# Tuning a minibinder against inducible nitric oxide synthase

A loop tryptophan beside an exposed strand marks this site on the FAD-binding FR-type domain of rabbit inducible nitric oxide synthase. The starting 73-residue minibinder pairs one of its own strands with that edge and lays a helix across a neighboring hydrophobic surface. Every structure and binding effect described here is a computed prediction, not a measurement.

Target sequence: KNLFTMRLRSLQNLHSEKSSRTTLLVQLTFEGSRGPSYLPGEHLGIFPGNQTGLVQGILERVVDCSSPDQTVCLEVHDESGSYWVKDKRLPPCSLRQALTYFLDITTPPTQLQLHKLARFATEETHRQRLEALCQPSEYNDWKFSNNPTFLEVLEEFPSLRVPAAFLLSQLPILKPRYYSISSSQDHTPSEVHLTVAVVTYRTRDGQGPLHHGVCSTWINNLKPEDPVPCFVRSVSGFQLP

Starting binder: MSELTLEEQFRFLARFVAEITGDPALLPGAEEAYADRPFDDDDDDDDERIIGVRIRFIEDGRVLTLKLEEDDD

Structure prediction before any mutation:
């Protein structure tokens, strides 16, 4: 199977120390035996983790978070079924593990998610505002102006009392990110090299908080020998960005 | 890799997380205990509306249940 773990050999910032931008030359090595073959221009998919500050901020605001490090099994009951079934999208894990490795906490909530959140607000003004955001024009303005993370939603609506079960069941799955492989297996047979721009930007035309790209920032914080869960994405007849 | 299933990702990432957290027995052990009693599944896409969620704590057996459809009825 094409899923494997590599180790970070080195990170090298390609911009000068005076630049505000960071672009990394990332050098990864195969762990143990040689990994699968790859072609130049194919992409490496990397499964990132969310930043601990974002995870901790959410944990501090979840209503029933007394045991964030105990392993749970998630079960769901759908409208068509008569029985509880195991959730298909999460392994048994702790809430902290789910928020760190399995769930997307940075993509702005959808209108449906805001509608579902509204009932957990204990202040009427917060509930009314969340309901108003469910209208398309208000939602689009709010989303594109603020591009909010889930934590920022909790900060905007501090009376939200969100249960752990809501987070585990309703947040989307954290998806891998893809980077073009810049190395050649003929020249560096045991390594994969990537060029990774570390993504940062401010919302509200520069007046809002600083946001960080999930995977590029996760990579930037790696130390030598840290494991990197990844796979090679093959393309049929052409390479995909 | 467009055909990587969520189950394949689930198993790989669960193993990865267990290794980096230094507690590899938690995820495999809980997964095995849970899998020994699978619910009878219908064979189809379960994109049906989810109306209830519960979490079960493996260590002490506590269960917390959330009803998702608590609109004004």
């Amino acid at each position: 199977k094409n899923l494997f773990t590599m180790r970070l050999r080195s990170l090298q910032n390609l911009h000068s120390e005076k630049s505000s931008r960071t672009t990394l030359l990332v050098q990864l090595t195969f762990e143990g035996s040689r990994g699968p073959s790859y072609l130049p221009g194919e992409h490496l998919g990397i499964f990132p983790g969310n930043q601990t500050g974002l995870v901790q901020g959410i944990l501090e605001r979840v209503v029933d978070c007394s045991s964030p490090d105990q392993t749970v099994c998630l079960e769901v009951h759908d409208e068509s079924g008569s029985y509880w079934v195991k959730d298909k999208r999460l392994p048994p894990c702790s809430l902290r593990q789910a928020l760190t490795y399995f769930l997307d906490i940075t993509t702005p909530p959808t209108q449906l998610q805001l509608h579902k959140l509204a009932r957990f607000a204990t202040e009427e003004t917060h509930r009314q505002r969340l309901e108003a955001l469910c209208q398309p024009s208000e939602y689009n303005d709010w989303k594109f102006s603020n591009n909010p993370t889930f934590l920022e939603v909790l900060e905007e609506f501090p009376s939200l009392r969100v249960p752990a079960a809501f987070l585990l069941s309703q947040l989307p799955i954290l998806k891998p990110r893809y980077y073009s492989i810049s190395s050649s297996q003929d020249h560096t047979p045991s390594e994969v090299h990537l060029t990774v721009a570390v993504v940062t930007y401010r919302t509200r035309d520069g007046q809002g908080p600083l946001h960080h790209g999930v995977c590029s920032t996760w990579i930037n914080n790696l130390k030598p020998e840290d494991p990197v869960p990844c796979f090679v994405r093959s393309v049929s007849g052409f390479q995909l960005p | 890799m467009s055909e990587l299933t969520l189950e394949e990702q689930f198993r790989f990432l669960a193993r990865f997380v267990a290794e980096i957290t230094g507690d590899p027995a938690l995820l495999p052990g809980a997964e095995e205990a849970y899998a020994d009693r699978p619910f009878d599944d219908d064979d189809d896409d379960d994109d049906e509306r989810i109306i209830g969620v519960r979490i079960r704590f493996i260590e002490d057996g506590r269960v917390l249940t959330l009803k998702l459809e608590e609109d004004d009825d």

Each design makes replacements in the reference, the best binder so far, and is compared with it. Replaced residues always belong to the binder, and the residues they contact belong to the target.

## Design 1: Ile20 to Thr, Phe39 to Leu, Arg54 to Phe, Glu59 to Asp

In the binder's first strand, Arg54 forms a salt bridge with target Glu75 and leans on the tryptophan, Trp84. Ile20, in the first helix, meets target Tyr101, while loop residues Phe39 and Glu59 make little or no contact.

The set is predicted to diminish binding. Phe54 keeps the backbone hydrogen bond to Glu75 but loses the salt bridge, and the smaller Thr20 only grazes Tyr101. Either loss could be responsible.

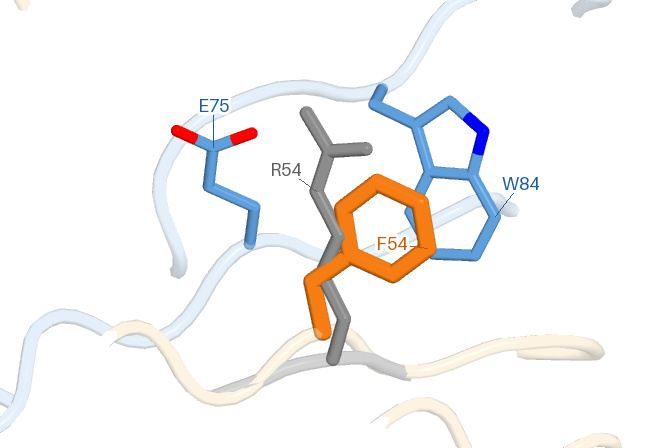
Arg54 to Phe beside target Glu75 and Trp84, with the old side chain gray, the new one orange and target residues blue. Throughout, dashed lines are the polar contacts of just the one model drawn; the description keeps to bonds found in a majority of the models.

## Design 2: Met1 to Phe, Leu4 to Phe, Val53 to Asn, Arg56 to Phe

On the strand, Val53 sits against target Leu74, Ala165 and Ser169, and Arg56 pairs with Glu75. Near the N-terminus, Leu4 touches target Leu3 and Met1 is free.

This design is far less likely to bind, by the model. It cannot be placed reliably, so its contacts are unknown. Burying a polar asparagine and removing a salt bridge are plausible causes.

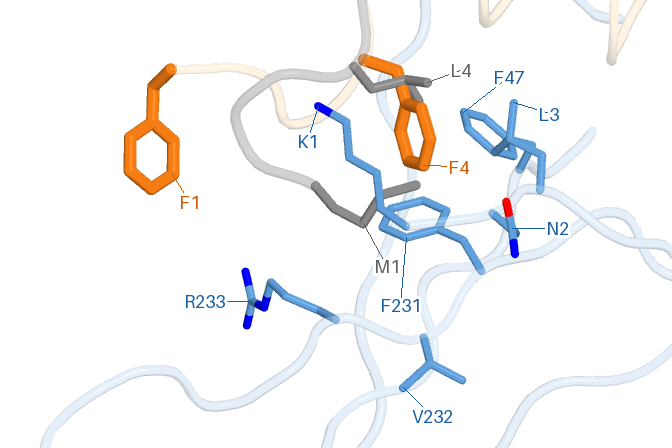
Leu4 to Phe and Met1 to Phe, with target Leu3, Phe47 and Phe231.

## Design 3: Val53 to Ala

Here the valine facing target Leu74, Ala165 and Ser169 is replaced alone. Predicted binding is essentially unchanged, and the reference stays. Alanine only brushes these neighbors, suggesting that valine's bulk is dispensable.

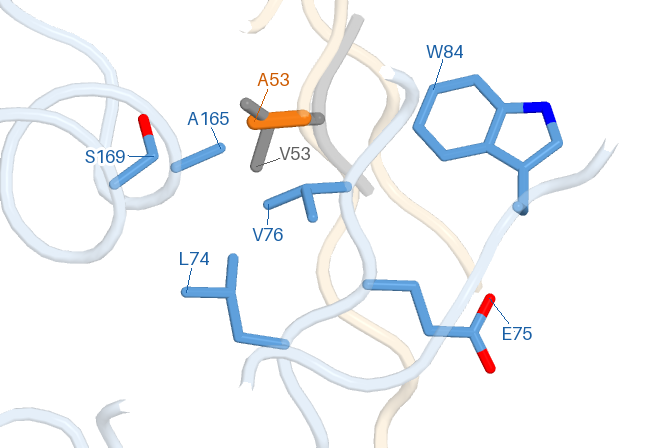
Val53 to Ala among target Leu74, Ala165 and Ser169.

## Design 4: Asp47 to Asn

Asp47 lies in the binder's acidic loop without a steady partner. Removing its charge is computed to be neutral, and the replacement is not kept. Asn47 scarcely reaches target Arg89, probably too lightly to matter.

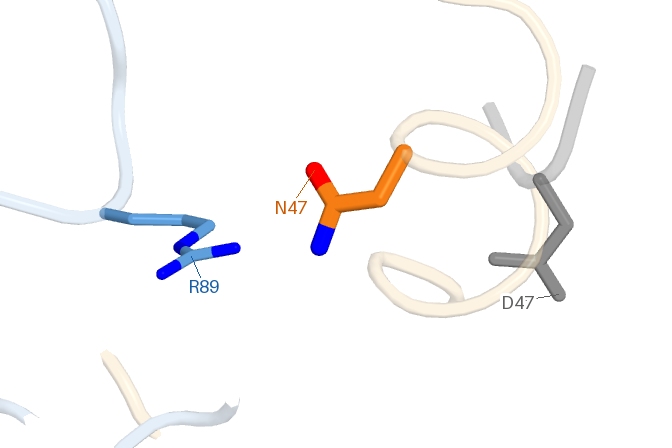
Asp47 to Asn near target Arg89, with the old binder laid onto the new pose.

## Design 5: Leu6 to Lys, Phe10 to Tyr, Tyr34 to Ala, Ile50 to Pro

Phe10, in the first helix, rests on target Leu90 and Pro91, and Ile50, just before the strand, on Val76. Leu6 and Tyr34 have little or no contact.

Expected affinity holds level, leaving the reference in place. Tyr10 preserves the ring's packing. Pro50 loosens contact with Val76, and binder Arg49 loses a backbone hydrogen bond, apparently at little net cost.

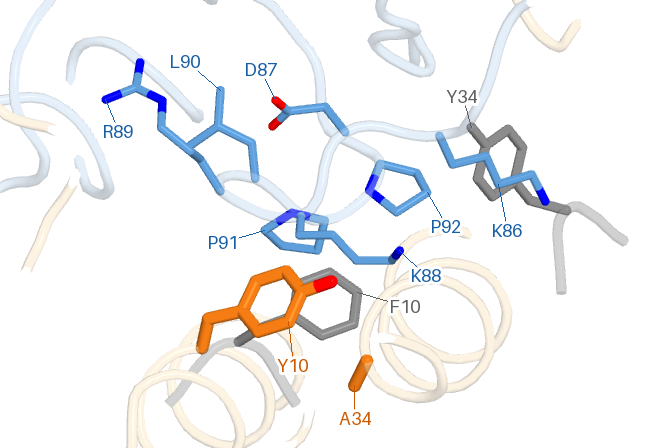
Phe10 to Tyr and Tyr34 to Ala beside target residues Lys86 through Pro92.

## Design 6: Leu6 to Lys, Phe12 to Met, Leu13 to Lys, Phe16 to Asp

Helix residues Phe12, Leu13 and Phe16 cover a hydrophobic patch that includes target Leu3, Phe47, Phe102 and Pro229. Leu6 is peripheral.

These replacements are expected to reduce affinity. The binder shifts, Met12 retains only Leu3, Lys13 hardly engages, and Asp16 hydrogen-bonds to target Thr5. That bond probably cannot repay the lost nonpolar packing.

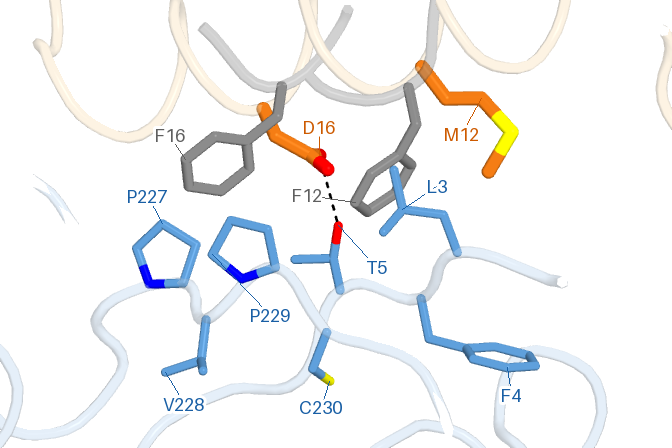
Phe12 to Met and Phe16 to Asp, with target Leu3, Thr5 and Pro229.

## Design 7: Phe10 to Leu

The ring lying on target Leu90 and Pro91 gives way to a smaller, branched side chain. This is predicted to boost binding, and the design becomes the reference. Leu10 packs against target Arg89 and Ile173 instead, while binder Ile58 gains contact with Val72. Leucine may simply fit this corner better.

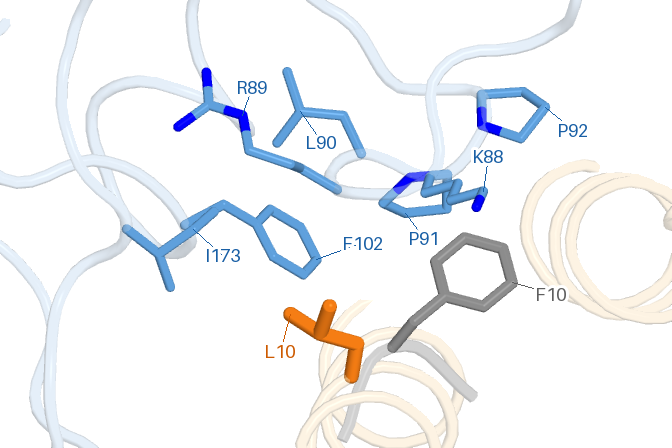
Phe10 to Leu among target Arg89, Leu90, Pro91 and Ile173.

## Design 8: Leu13 to Tyr, Gly29 to Phe, Ile55 to Met, Arg56 to Lys

Leu13 contacts target Phe47 and Phe102, and Gly29, in the second helix, skims Pro92. On the strand, Ile55 meets target Ala165 and Arg56 pairs with Glu75.

The combination is computed to be unfavorable. Yet Tyr13 adds a hydrogen bond to the target Leu174 backbone, Phe29 and Met55 add packing, and Lys56 keeps the salt bridge. Some packing is lost elsewhere, but the contacts do not readily explain the result.

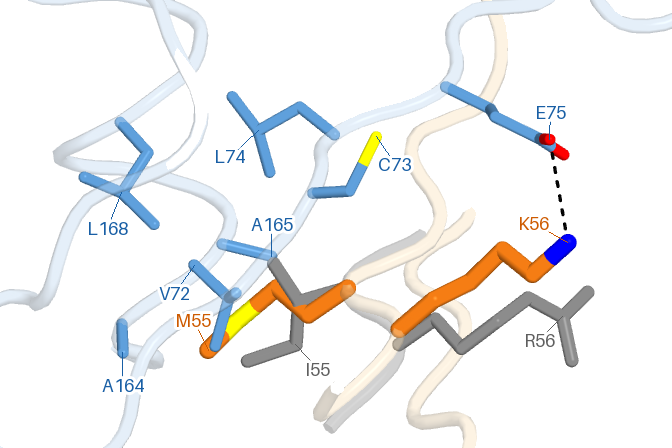
Ile55 to Met and Arg56 to Lys, with target Glu75, Ala164, Ala165 and Leu168.

## Design 9: Glu8 to Phe, Ile51 to Asn, Phe57 to Trp

At one end of the strand, Ile51 makes a backbone hydrogen bond with target His77. At the other, Phe57 lies against Cys65, Gln70 and Val72. Helix residue Glu8 just reaches target Leu3.

By the model, binding becomes less likely. Phe8 gains packing on Leu3, but Trp57 loses Cys65 and Asn51 disengages altogether. Fraying of the strand pairing is a reasonable explanation.

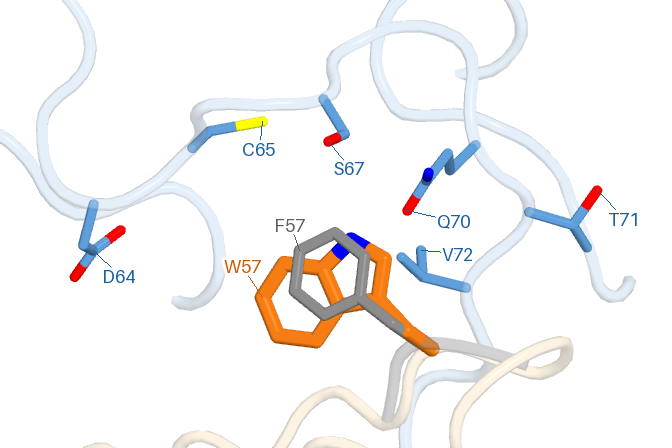
Phe57 to Trp beside target Cys65, Gln70 and Val72.

## Design 10: Ile20 to Leu

Ile20 rests against target Tyr101. Its isomer is predicted to leave binding much the same and is not adopted. Leu20 meets the same ring, so either hydrophobic shape seems adequate.

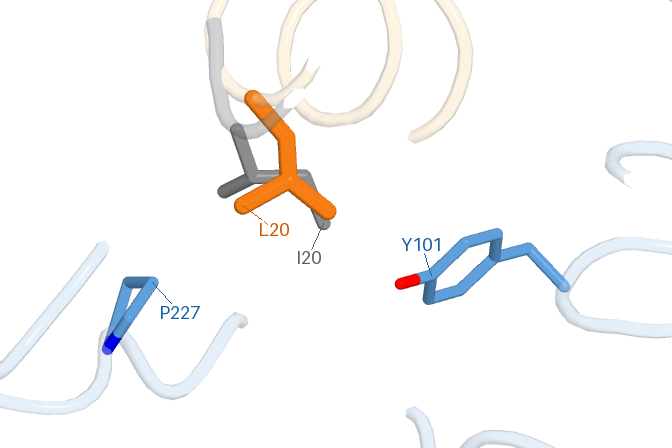
Ile20 to Leu, with target Tyr101 and Pro227.

## Design 11: Leu10 to Glu, Ala30 to Gln, Gly52 to Val, Ile55 to Phe

Leu10 touches target Arg89 and Ile173, and Ala30, in the second helix, grazes Pro91 and Pro92. Gly52 bonds to the target His77 backbone, and Ile55 faces Ala165.

The set is expected to reduce affinity sharply. No trustworthy bound arrangement emerges. Phe55 and Val52 might crowd the paired strands, although the four effects cannot be separated.

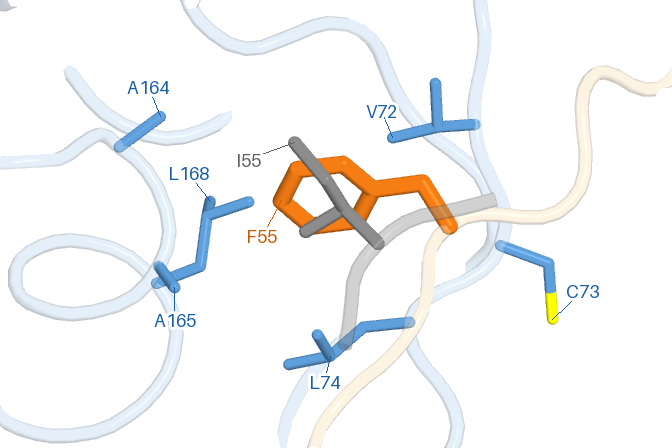
Ile55 to Phe, with target Val72, Leu74, Ala165 and Leu168.

## Design 12: Leu10 to Lys, Gly52 to Arg, Ile58 to Lys, Leu68 to Ser

Gly52 and Ile58 make backbone hydrogen bonds with target His77 and Thr71, respectively. Leu10 sits against Arg89 and Ile173, and Leu68, in the binder's tail, against Gln170.

The design is about as likely to bind, by the model, so the reference stands. The binder shifts and Ser68 loses contact, but both backbone bonds survive, and Lys10 bonds to the target Lys88 backbone. Intact pairing may explain the tolerance.

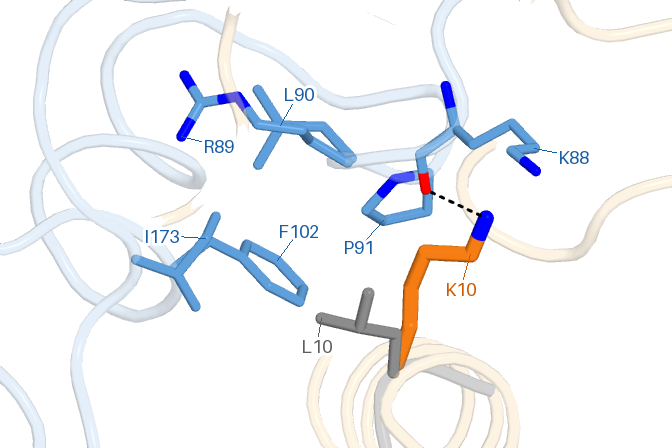
Leu10 to Lys near target Lys88, Leu90 and Pro91.

## Design 13: Leu4 to Phe, Glu48 to Asp, Gly52 to Val, Phe57 to Arg

Leu4 contacts target Leu3 and Phe231, and loop residue Glu48 hydrogen-bonds to Ser80. Gly52 pairs with His77, while Phe57 covers Cys65, Gln70 and Val72.

Together the replacements are predicted to diminish binding. Phe4 broadens its contacts, but Asp48 detaches, Val52 loses the backbone bond, and Arg57 keeps only Gln70. Weakening both ends of the strand probably outweighs the gain.

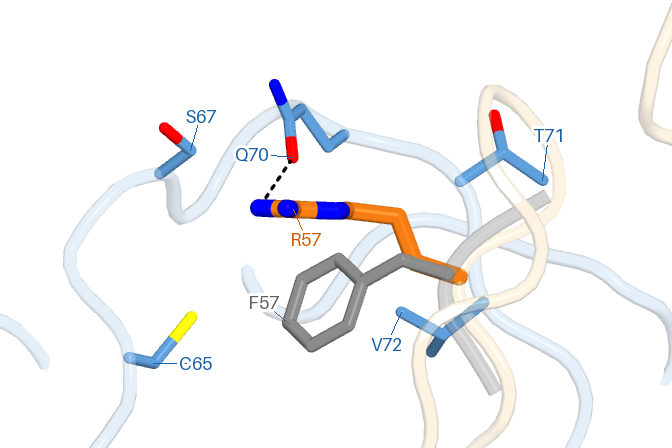
Phe57 to Arg beside target Cys65, Gln70 and Val72.

## Design 14: Leu26 to Ile, Asp47 to Asn, Ile50 to Ala, Val53 to Ala

Leu26, in the second helix, touches target Cys93, while Asp47 is unengaged. Ile50 meets target Val76 and Asp78, and Val53 faces Leu74, Ala165 and Ser169.

This set is computed to be favorable and becomes the reference. Ile26 reaches target Pro91, both alanines pack less, and Asn47 forms hydrogen bonds with Asp87, Ser169 and Gln170. Binder Glu48 also leaves the like-charged target Asp78. Asn47 and Ala53 are each neutral alone in the starting binder, so the gain may come from the other replacements or from a joint resettling of the loop.

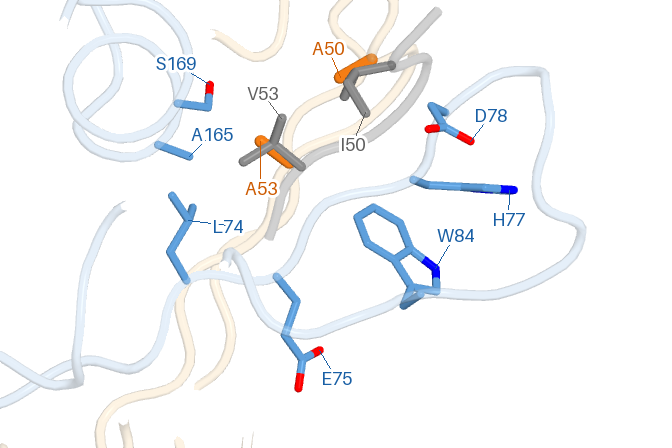
Val53 to Ala and Ile50 to Ala, with target His77, Asp78 and Ala165.

## Design 15: Asp23 to Asn, Asp46 to Thr, Glu70 to Asp

All three positions lie in binder loops. Asp23 hydrogen-bonds to target Thr71, Asp46 brushes Arg89, and Glu70 rests against Arg119.

The replacements are expected to enhance affinity and are kept. Asn23 bonds to both Thr71 and Gln97, Asp70 forms a salt bridge with Arg119, and Thr46 remains marginal. Better-matched polar contacts are the likely reason, though no single replacement can be credited.

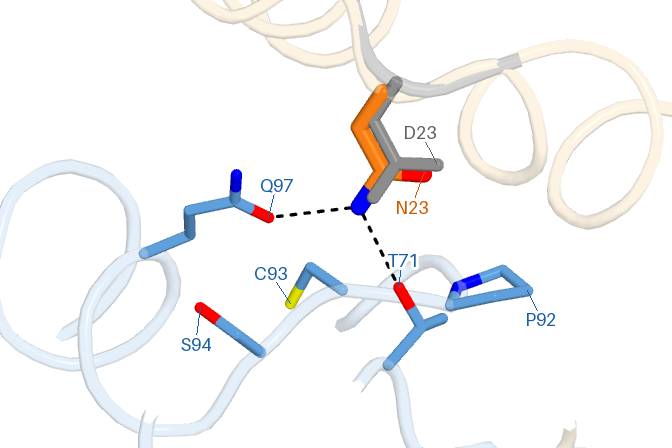
Asp23 to Asn, with target Thr71 and Gln97.

## The resulting binder

Design 15 is the overall best and is far more likely to bind than the start, by the model. It carries the replacements from designs 7, 14 and 15.

Final sequence: MSELTLEEQLRFLARFVAEITGNPAILPGAEEAYADRPFDDDDDDTNERAIGARIRFIEDGRVLTLKLEDDDD

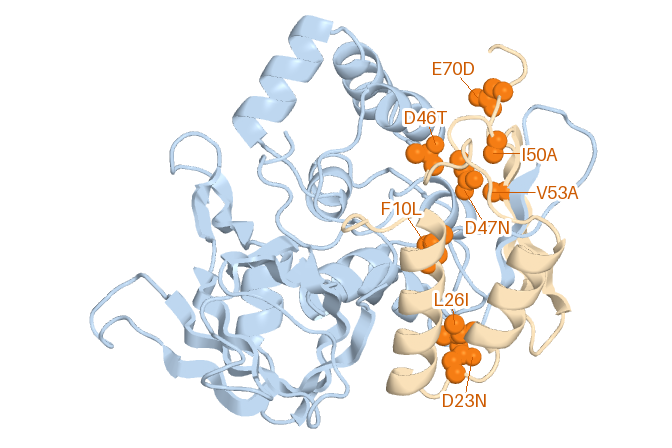
The final complex, with the target pale blue, the binder pale orange and side chains that differ from the start as orange spheres.

## What this target wants

The predictions favor unbroken backbone pairing between binder residues 51 to 58 and target Thr71 to His77. They favor hydrophobic Ile51, Ile55 and Phe57 along that binder strand, with Arg54 and Arg56 facing target Glu75. Alanine suffices at binder position 53.

On the first helix, they favor aromatic Phe12 and Phe16 and aliphatic Leu13 over the patch around target Phe47 and Pro229. Leucine is preferred to phenylalanine at binder position 10, and isoleucine or leucine serves at 20. Around this core, the best design places hydrogen-bonding asparagines at 23 and 47 and an aspartate opposite target Arg119.

The predictions argue against charging binder positions 13 and 16, putting asparagine at 51 or 53, valine at 52 or phenylalanine at 55, and replacing Phe57 with tryptophan or arginine. Each of these warnings comes from combined replacements, so it remains tentative for any one position.